The target was a heme-binding protein from Gammaproteobacteria. Its site combined helical surfaces with neighboring loops and strands, presenting aromatic and aliphatic side chains among charged ones.

Target sequence: MTSKLHNYVMALFFIFLSTTACAQEDESLMTYDLATRAMEAAEAYAREQGWNVTILITDQNNSVVMVRRLDGAGARTWDFATAKALAVNETGLSSGEYGRRILAQEIEEVEGAVTFAGGVPVFVNGQRIGAIATSGVRANQDEEVSIAGAETIGSTSSN

Starting design, a helical minibinder of 89 residues: MSLFTKLALLFRSEEKAYKIYQLIGDIMESDDADEELYQEVGMTPEDQSEFVKIVKSHRSEPVLSEKQQAELVNELKPLLQAVEKRASQ

Predicted complex (target, then binder):
Amino acid sequence: MTSKLHNYVMALFFIFLSTTACAQEDESLMTYDLATRAMEAAEAYAREQGWNVTILITDQNNSVVMVRRLDGAGARTWDFATAKALAVNETGLSSGEYGRRILAQEIEEVEGAVTFAGGVPVFVNGQRIGAIATSGVRANQDEEVSIAGAETIGSTSSN
Amino acid sequence: MSLFTKLALLFRSEEKAYKIYQLIGDIMESDDADEELYQEVGMTPEDQSEFVKIVKSHRSEPVLSEKQQAELVNELKPLLQAVEKRASQ
């Protein structure tokens, strides 16, 4: 009698925890409208500089919301931008800062991420809503493009 | 061992190792390279030409595996050690 009641209670507890976890899973915080605003600014900055880049924007779950590969940006730039965004979404750091901390042995490598600058987090009210990553020019120039986009909708730091 | 760590073992300065990483990344994702960055790490024009040739020959994948990173560093090592040796004289 007691054993069956215990199993029933434990089964209900597991069901409740599973349902609650699924119901609390975050929706995409990087909305299409926010991504559009950031993308327009990032693209405008890249065009002003004469840079042919891929600009990739993800939500907080590393799901792609929007990508623009400008004419003259090689197909490989898509995969590099993806790998930069992964570093950002897994660590909360810019891909450049992720690279510095890897060199300093402060953190572990993220499988599939690159250690080159060009990806930045986007914070709104202290919450990371996603990442912007750019590839196609020098890594520090890629980062300038991403920052130009991020700063139109939020910031690149949690403050 | 990461690519940054492998490079850092070749230099007295982690800042120089990071600059080499930046050059590798720039070559891997574009043909555009900062001439001043090559000079800052102590490369001659001949060093630059060889460095670019080696890195471009390793562009088979966008994201290199640990084995592929080791192969790149091993091919670069004679050049990078020569660059570092000149800087220490």

All structures and effects on binding were computational predictions, not measurements.

## Variant 1: Asp32Gly

Following Asp32Gly, predicted binding was reduced. The binder's loop aspartate had only grazed target Arg138, and glycine made no persistent contact. Losing a negative charge near the arginine, or loosening the loop, may have been responsible.

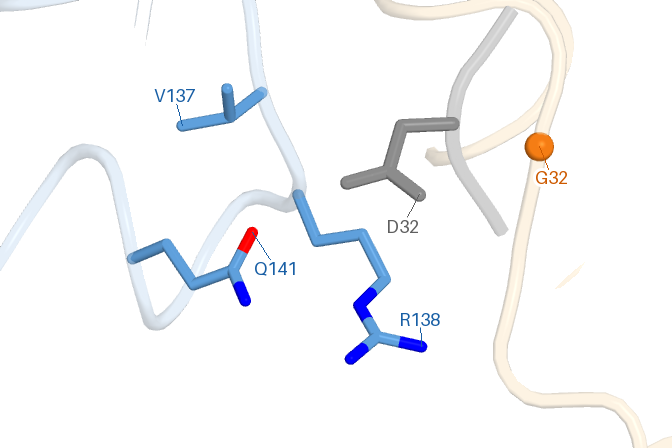
Asp32Gly near target Val137, Arg138 and Gln141, with the old side chain in gray, the new in orange and target residues in blue. Each close-up shows one of several predicted models, with close polar atoms joined by dashes; the description keeps to bonds found in a majority of the models.

## Variant 2: Tyr21Leu

Our calculations indicated that Tyr21Leu favored complex formation. In the binder's second helix, tyrosine had scarcely reached target Phe116, whereas leucine packed against it. Binder Ala17 and Asp32 also settled against target Leu103 and Arg138, respectively. The smaller hydrophobic side chain probably allowed a closer fit, and it was carried forward.

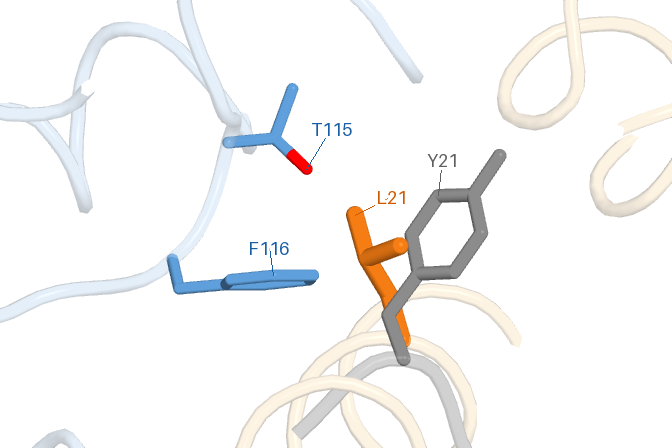
Tyr21Leu beside target Thr115 and Phe116.

## Variant 3: Glu29Met

Incorporating Glu29Met was predicted to reduce affinity sharply. This second-helix glutamate had formed a salt bridge with target Lys84 and a hydrogen bond with Ser135, despite lying near the like-charged Asp142. Methionine kept the packing on target Phe80 and added Phe116 and Ala139, but this apparently could not replace the polar bonds.

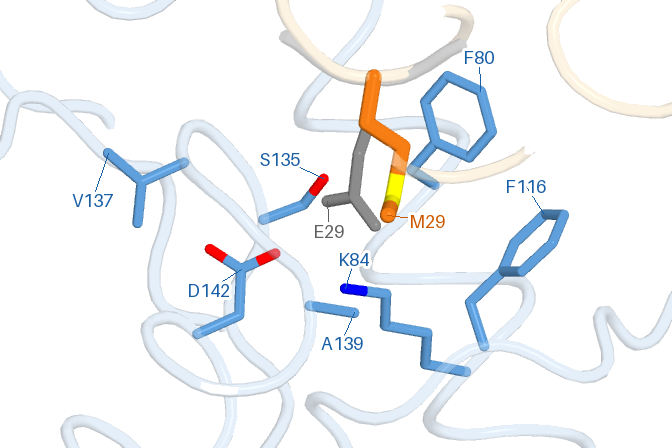
Glu29Met among target Phe80, Lys84, Phe116, Ser135 and Asp142.

## Variant 4: Asp32Thr and Ala33Gln

Following Asp32Thr and Ala33Gln, modelled binding was essentially unaltered. In the best design so far, Asp32 formed a salt bridge with target Arg138; threonine instead hydrogen-bonded to that residue's backbone. Gln33 lost the backbone hydrogen bond that alanine had made to the same arginine. Gains and losses may have balanced, and neither substitution was kept.

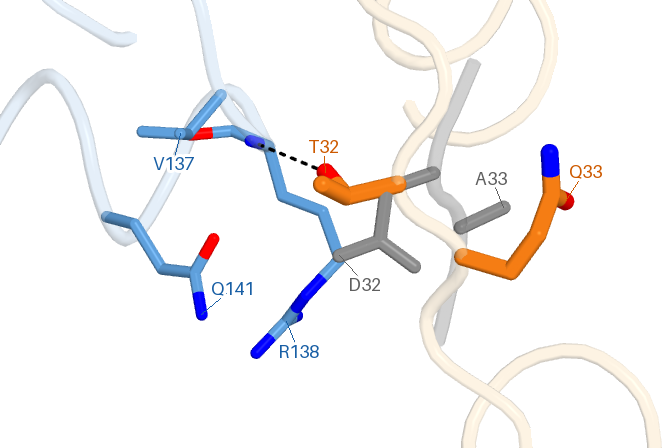
Asp32Thr and Ala33Gln near target Val137, Arg138 and Gln141.

## Variant 5: Ser30Thr

Our calculations indicated that Ser30Thr favored association. The loop serine had rested on target Val137, and threonine reached Arg138 as well, although binder Asp32 stopped packing on that arginine. The added methyl group plausibly filled a small gap. Thr30 joined Leu21 in the best design so far.

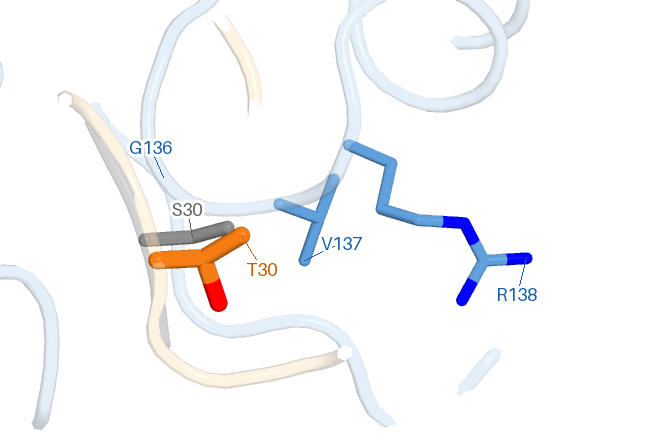
Ser30Thr beside target Gly136, Val137 and Arg138.

## Variant 6: Glu29Trp

Incorporating Glu29Trp was expected to lower affinity greatly. No reliable bound arrangement emerged, so the new contacts could not be assigned. The bulky indole was probably a poor substitute for a carboxylate that had bonded to target Lys84, Ser135 and the Gly136 backbone.

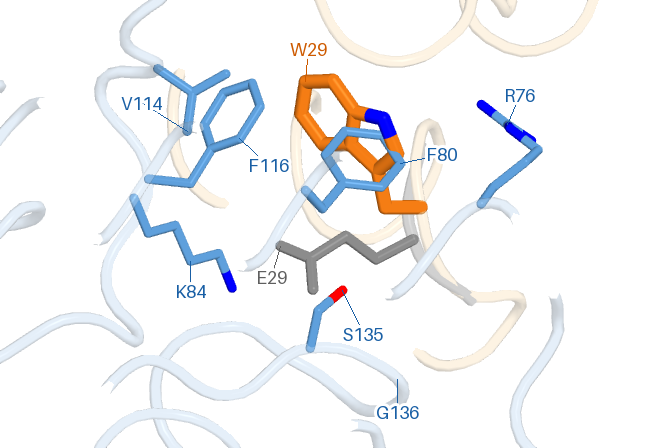
Glu29Trp, laid onto the earlier design's pose, among target Phe80, Lys84, Phe116 and Ser135.

## Variant 7: Leu21Glu and Pro62Asn

Following Leu21Glu and Pro62Asn, predicted binding was weakened. Leu21, which by then packed on target Leu103, gave way to a glutamate that lay against Phe116 and hydrogen-bonded to Thr115. The binder's loop proline had covered target Arg76, Asp79 and Phe80, but asparagine retained only Asp79. Binder Glu15 also lost its salt bridge to target Arg100. Both substitutions sacrificed nonpolar contact, and either could have been costly.

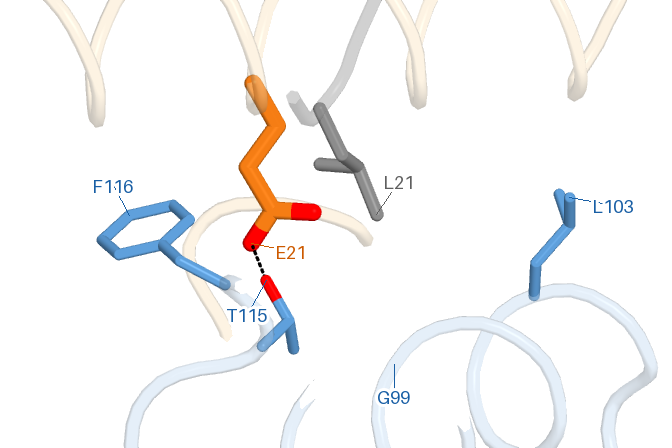
Leu21Glu near target Leu103, Thr115 and Phe116.

## Variant 8: Thr5Asn and Glu15Gln

Our calculations indicated that Thr5Asn with Glu15Gln strongly disfavored complex formation. Thr5, in the binder's first helix, had packed on target Gln105, which asparagine only brushed. In the second helix, neutral Gln15 gave up the salt bridge to target Arg100. Binder Ala17 and Leu21 also came away from target Leu103. The lost charge pair was a plausible contributor, though the substitutions were not separated here.

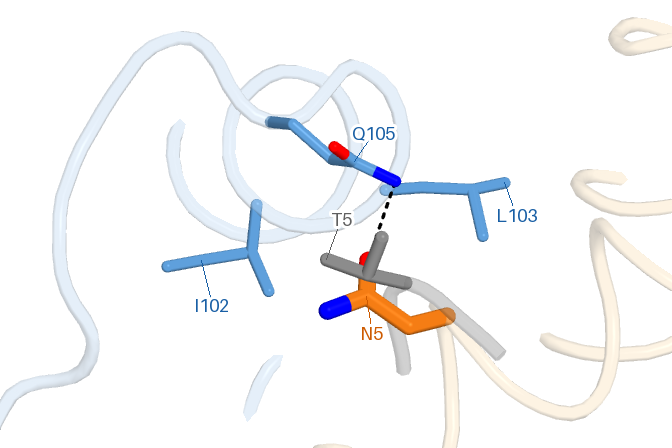
Thr5Asn near target Ile102, Leu103 and Gln105.

## Variant 9: Phe4Tyr

Incorporating Phe4Tyr was predicted to leave affinity about the same. The first-helix ring still packed on target Ile102 and Thr115 and now reached Glu109, suggesting room for a hydroxyl but no clear benefit from it. Other contacts were both gained and lost, and phenylalanine was retained.

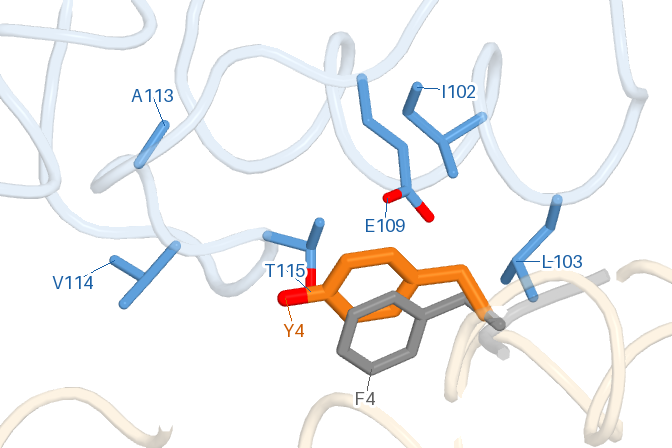
Phe4Tyr beside target Ile102, Glu109 and Thr115.

## Variant 10: Thr30Trp

Following Thr30Trp, computed binding was reduced. Tryptophan touched target Gly136 in addition to Val137 and Arg138. However, binder Glu29 lost its hydrogen bond to the Gly136 backbone, and Asp32 its salt bridge to Arg138. Where a methyl group had helped, a large ring seemed to disturb neighboring polar bonds.

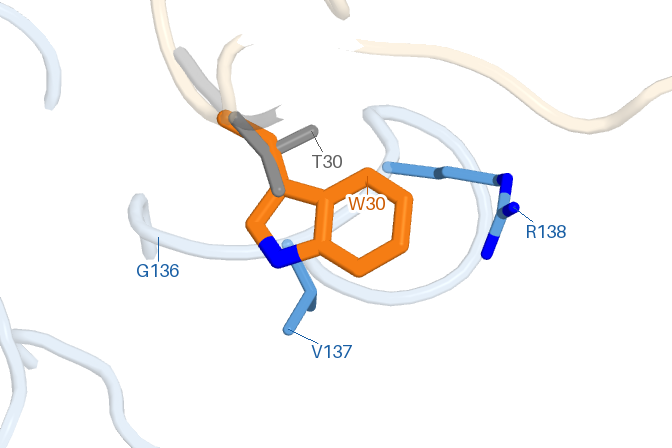
Thr30Trp beside target Gly136, Val137 and Arg138.

## Variant 11: Met28Thr and Val63Leu

Our calculations indicated that Met28Thr with Val63Leu disfavored association. At position 28 in the second helix, threonine preserved both the packing on target Phe80 and the backbone hydrogen bond to Arg76. The loop valine had sat against target Gly112, which leucine only skimmed. Binder Glu29 and Thr30 also lost contact with target Gly136 and Arg138, respectively. Neither substitution could be singled out as the cause.

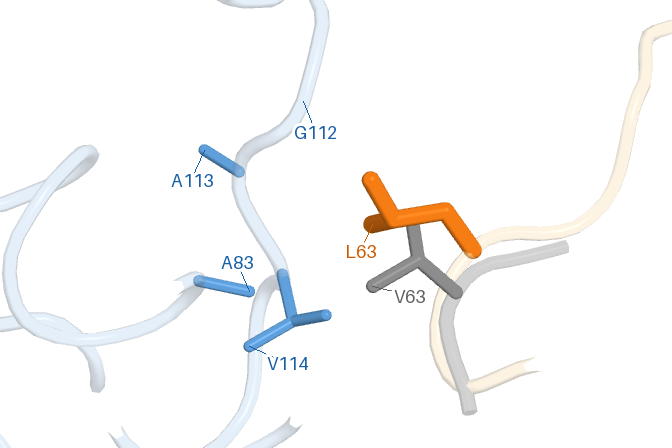
Val63Leu near target Ala83, Gly112 and Val114.

## Variant 12: Glu29Gln and Glu66Leu

Incorporating Glu29Gln and Glu66Leu was predicted to boost affinity. Gln29 hydrogen-bonded to target Lys84, Ser135 and Asp142 while packing on Phe80 and Phe116. Because an amide both donates and accepts hydrogen bonds, it could engage the aspartate that had presumably repelled glutamate.

In the binder's fifth helix, Glu66 had made no lasting contact. Leucine packed on target Glu109 and Glu111 and bonded to the latter through its backbone. Each substitution removed a negative charge near acidic target residues, but their separate contributions were unknown. Both were carried forward.

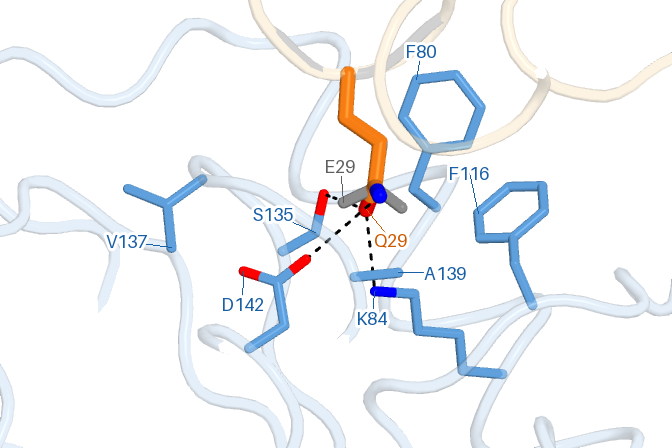
Glu29Gln among target Phe80, Lys84, Phe116, Ser135 and Asp142.

## Variant 13: Val63Ala

Following Val63Ala, modelled binding was diminished. In the best design so far, valine packed on target Asp79, Ala83 and Gly112. Alanine made only glancing contacts and was probably too short to fill this space.

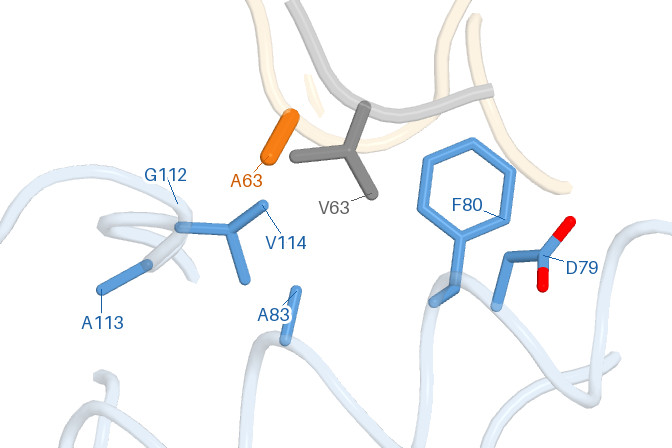
Val63Ala near target Asp79, Ala83, Gly112 and Val114.

## Variant 14: Met28Arg

Our calculations indicated that Met28Arg disfavored complex formation. Arginine kept methionine's contacts with target Phe80 and Arg76 but placed a positive charge beside the latter. The likely repulsion may explain why binder Gln29 also lost its bond to target Asp142 and Thr30 its packing on Arg138.

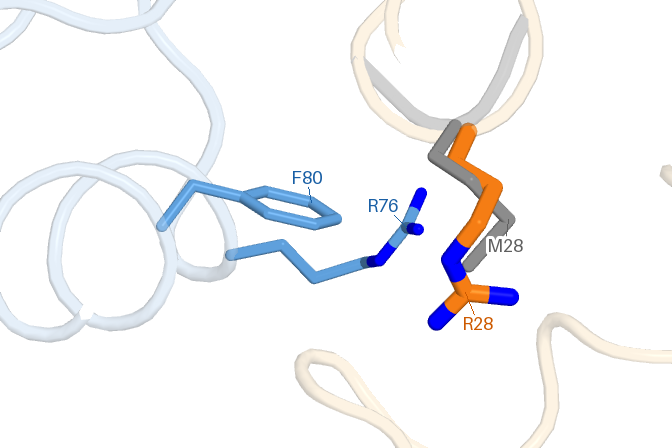
Met28Arg beside target Arg76 and Phe80.

## Variant 15: Tyr18Ile

Incorporating Tyr18Ile was expected to reduce affinity substantially. This second-helix tyrosine had lain against target Gly96 and Arg100, whereas isoleucine contacted Arg100 and Leu103. The salt bridge to Arg100 passed from binder Glu15 to Glu14, and binder Gln22 lost its hydrogen bond to the target's Thr115 backbone. A flat ring probably suited the surface exposed by glycine better than a short, branched chain.

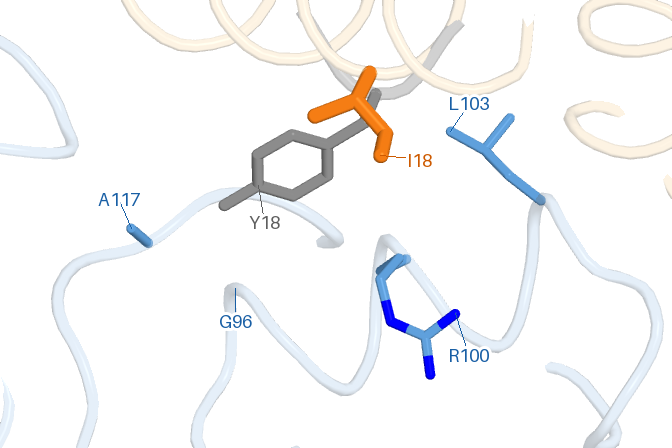
Tyr18Ile near target Gly96, Arg100 and Leu103.

## Variant 16: Asp34Glu

Following Asp34Glu, predicted binding was reduced. Both acidic side chains packed on target Arg138 from the binder's loop, so the local contacts did not explain the result. Farther away, binder Phe4 lost contact with target Ile102, and Gln22 with Thr115 and Phe116.

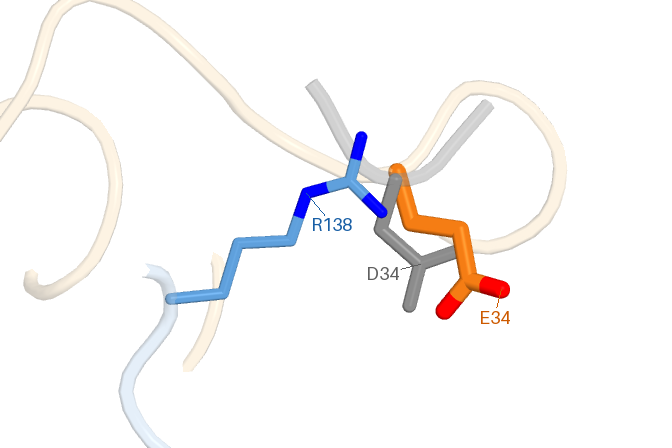
Asp34Glu beside target Arg138.

## Variant 17: Glu15Ile

Our calculations indicated that Glu15Ile disfavored association. The salt bridge to target Arg100 disappeared, and isoleucine found no stable contact in its place. Together with the earlier Gln15 variant, this suggested that the negative charge mattered here.

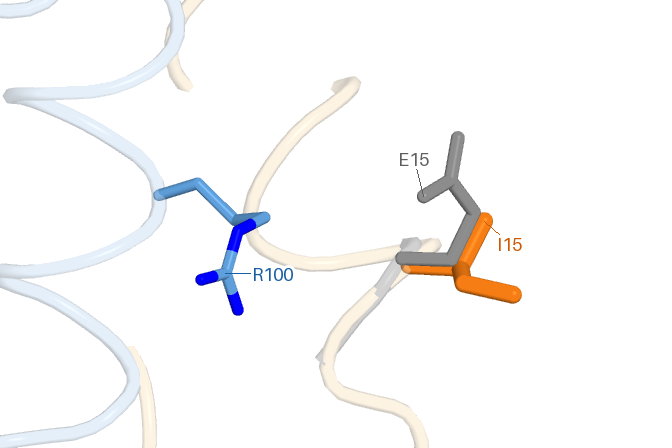
Glu15Ile near target Arg100.

## Variant 18: Val63Ala and Gln69Leu

Incorporating Val63Ala and Gln69Leu was predicted to weaken affinity markedly. Ala63 again lost valine's packing. In the fifth helix, Gln69 had made no consistent contact, and leucine merely brushed target Leu103 and Thr115. The binder shifted on the target, and its Ser2 and Phe4 lost their earlier contacts. Since Val63Ala alone had been less damaging, Gln69Leu appeared to add to the penalty in this combination.

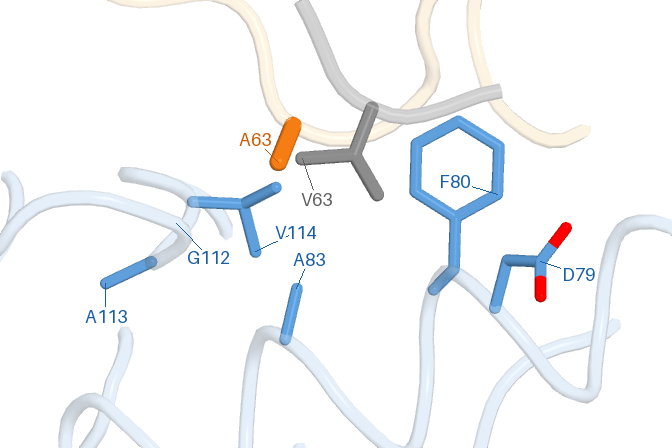
Val63Ala near target Asp79, Ala83, Gly112 and Val114.

## The final design and the target's preferences

The best design overall was variant 12, which combined Tyr21Leu, Glu29Gln, Ser30Thr and Glu66Leu. Its predicted binding was far better than that of the starting design, and its interface was modelled with confidence.

Final sequence: MSLFTKLALLFRSEEKAYKILQLIGDIMQTDDADEELYQEVGMTPEDQSEFVKIVKSHRSEPVLSLKQQAELVNELKPLLQAVEKRASQ

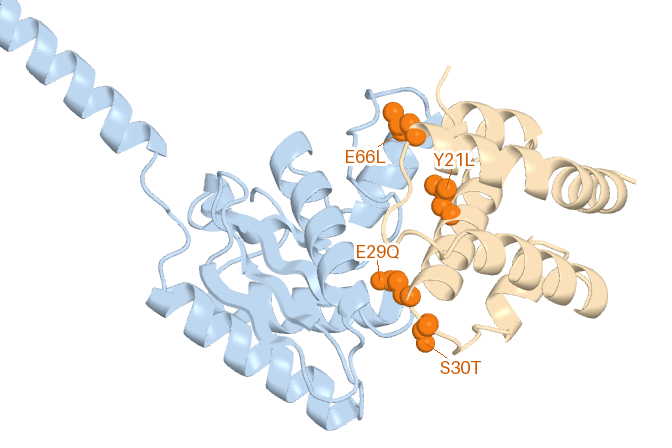
The final complex, with the target in pale blue, the binder in pale orange and side chains that differ from the start as orange spheres.

The predictions favored a polar side chain at binder position 29, able to bond with target Lys84 and Ser135. Glutamine also engaged target Asp142, although its advantage was seen only together with Leu66 against target Glu109 and Glu111. Around target Arg100 and Leu103, they favored a negative charge at binder position 15, an aromatic ring at 18 and leucine at 21. Modestly sized branched residues fitted the binder's loops: threonine at 30 against target Val137 and Arg138, and valine at 63 against Asp79, Ala83 and Gly112. Aspartate suited positions 32 and 34 near target Arg138, and either phenylalanine or tyrosine served at position 4.

The calculations argued against methionine or tryptophan at binder position 29, a large ring at 30, glycine at 32, alanine at 63 and a positive charge at 28 beside target Arg76. Extra packing was generally not favored when it came at the expense of established polar bonds.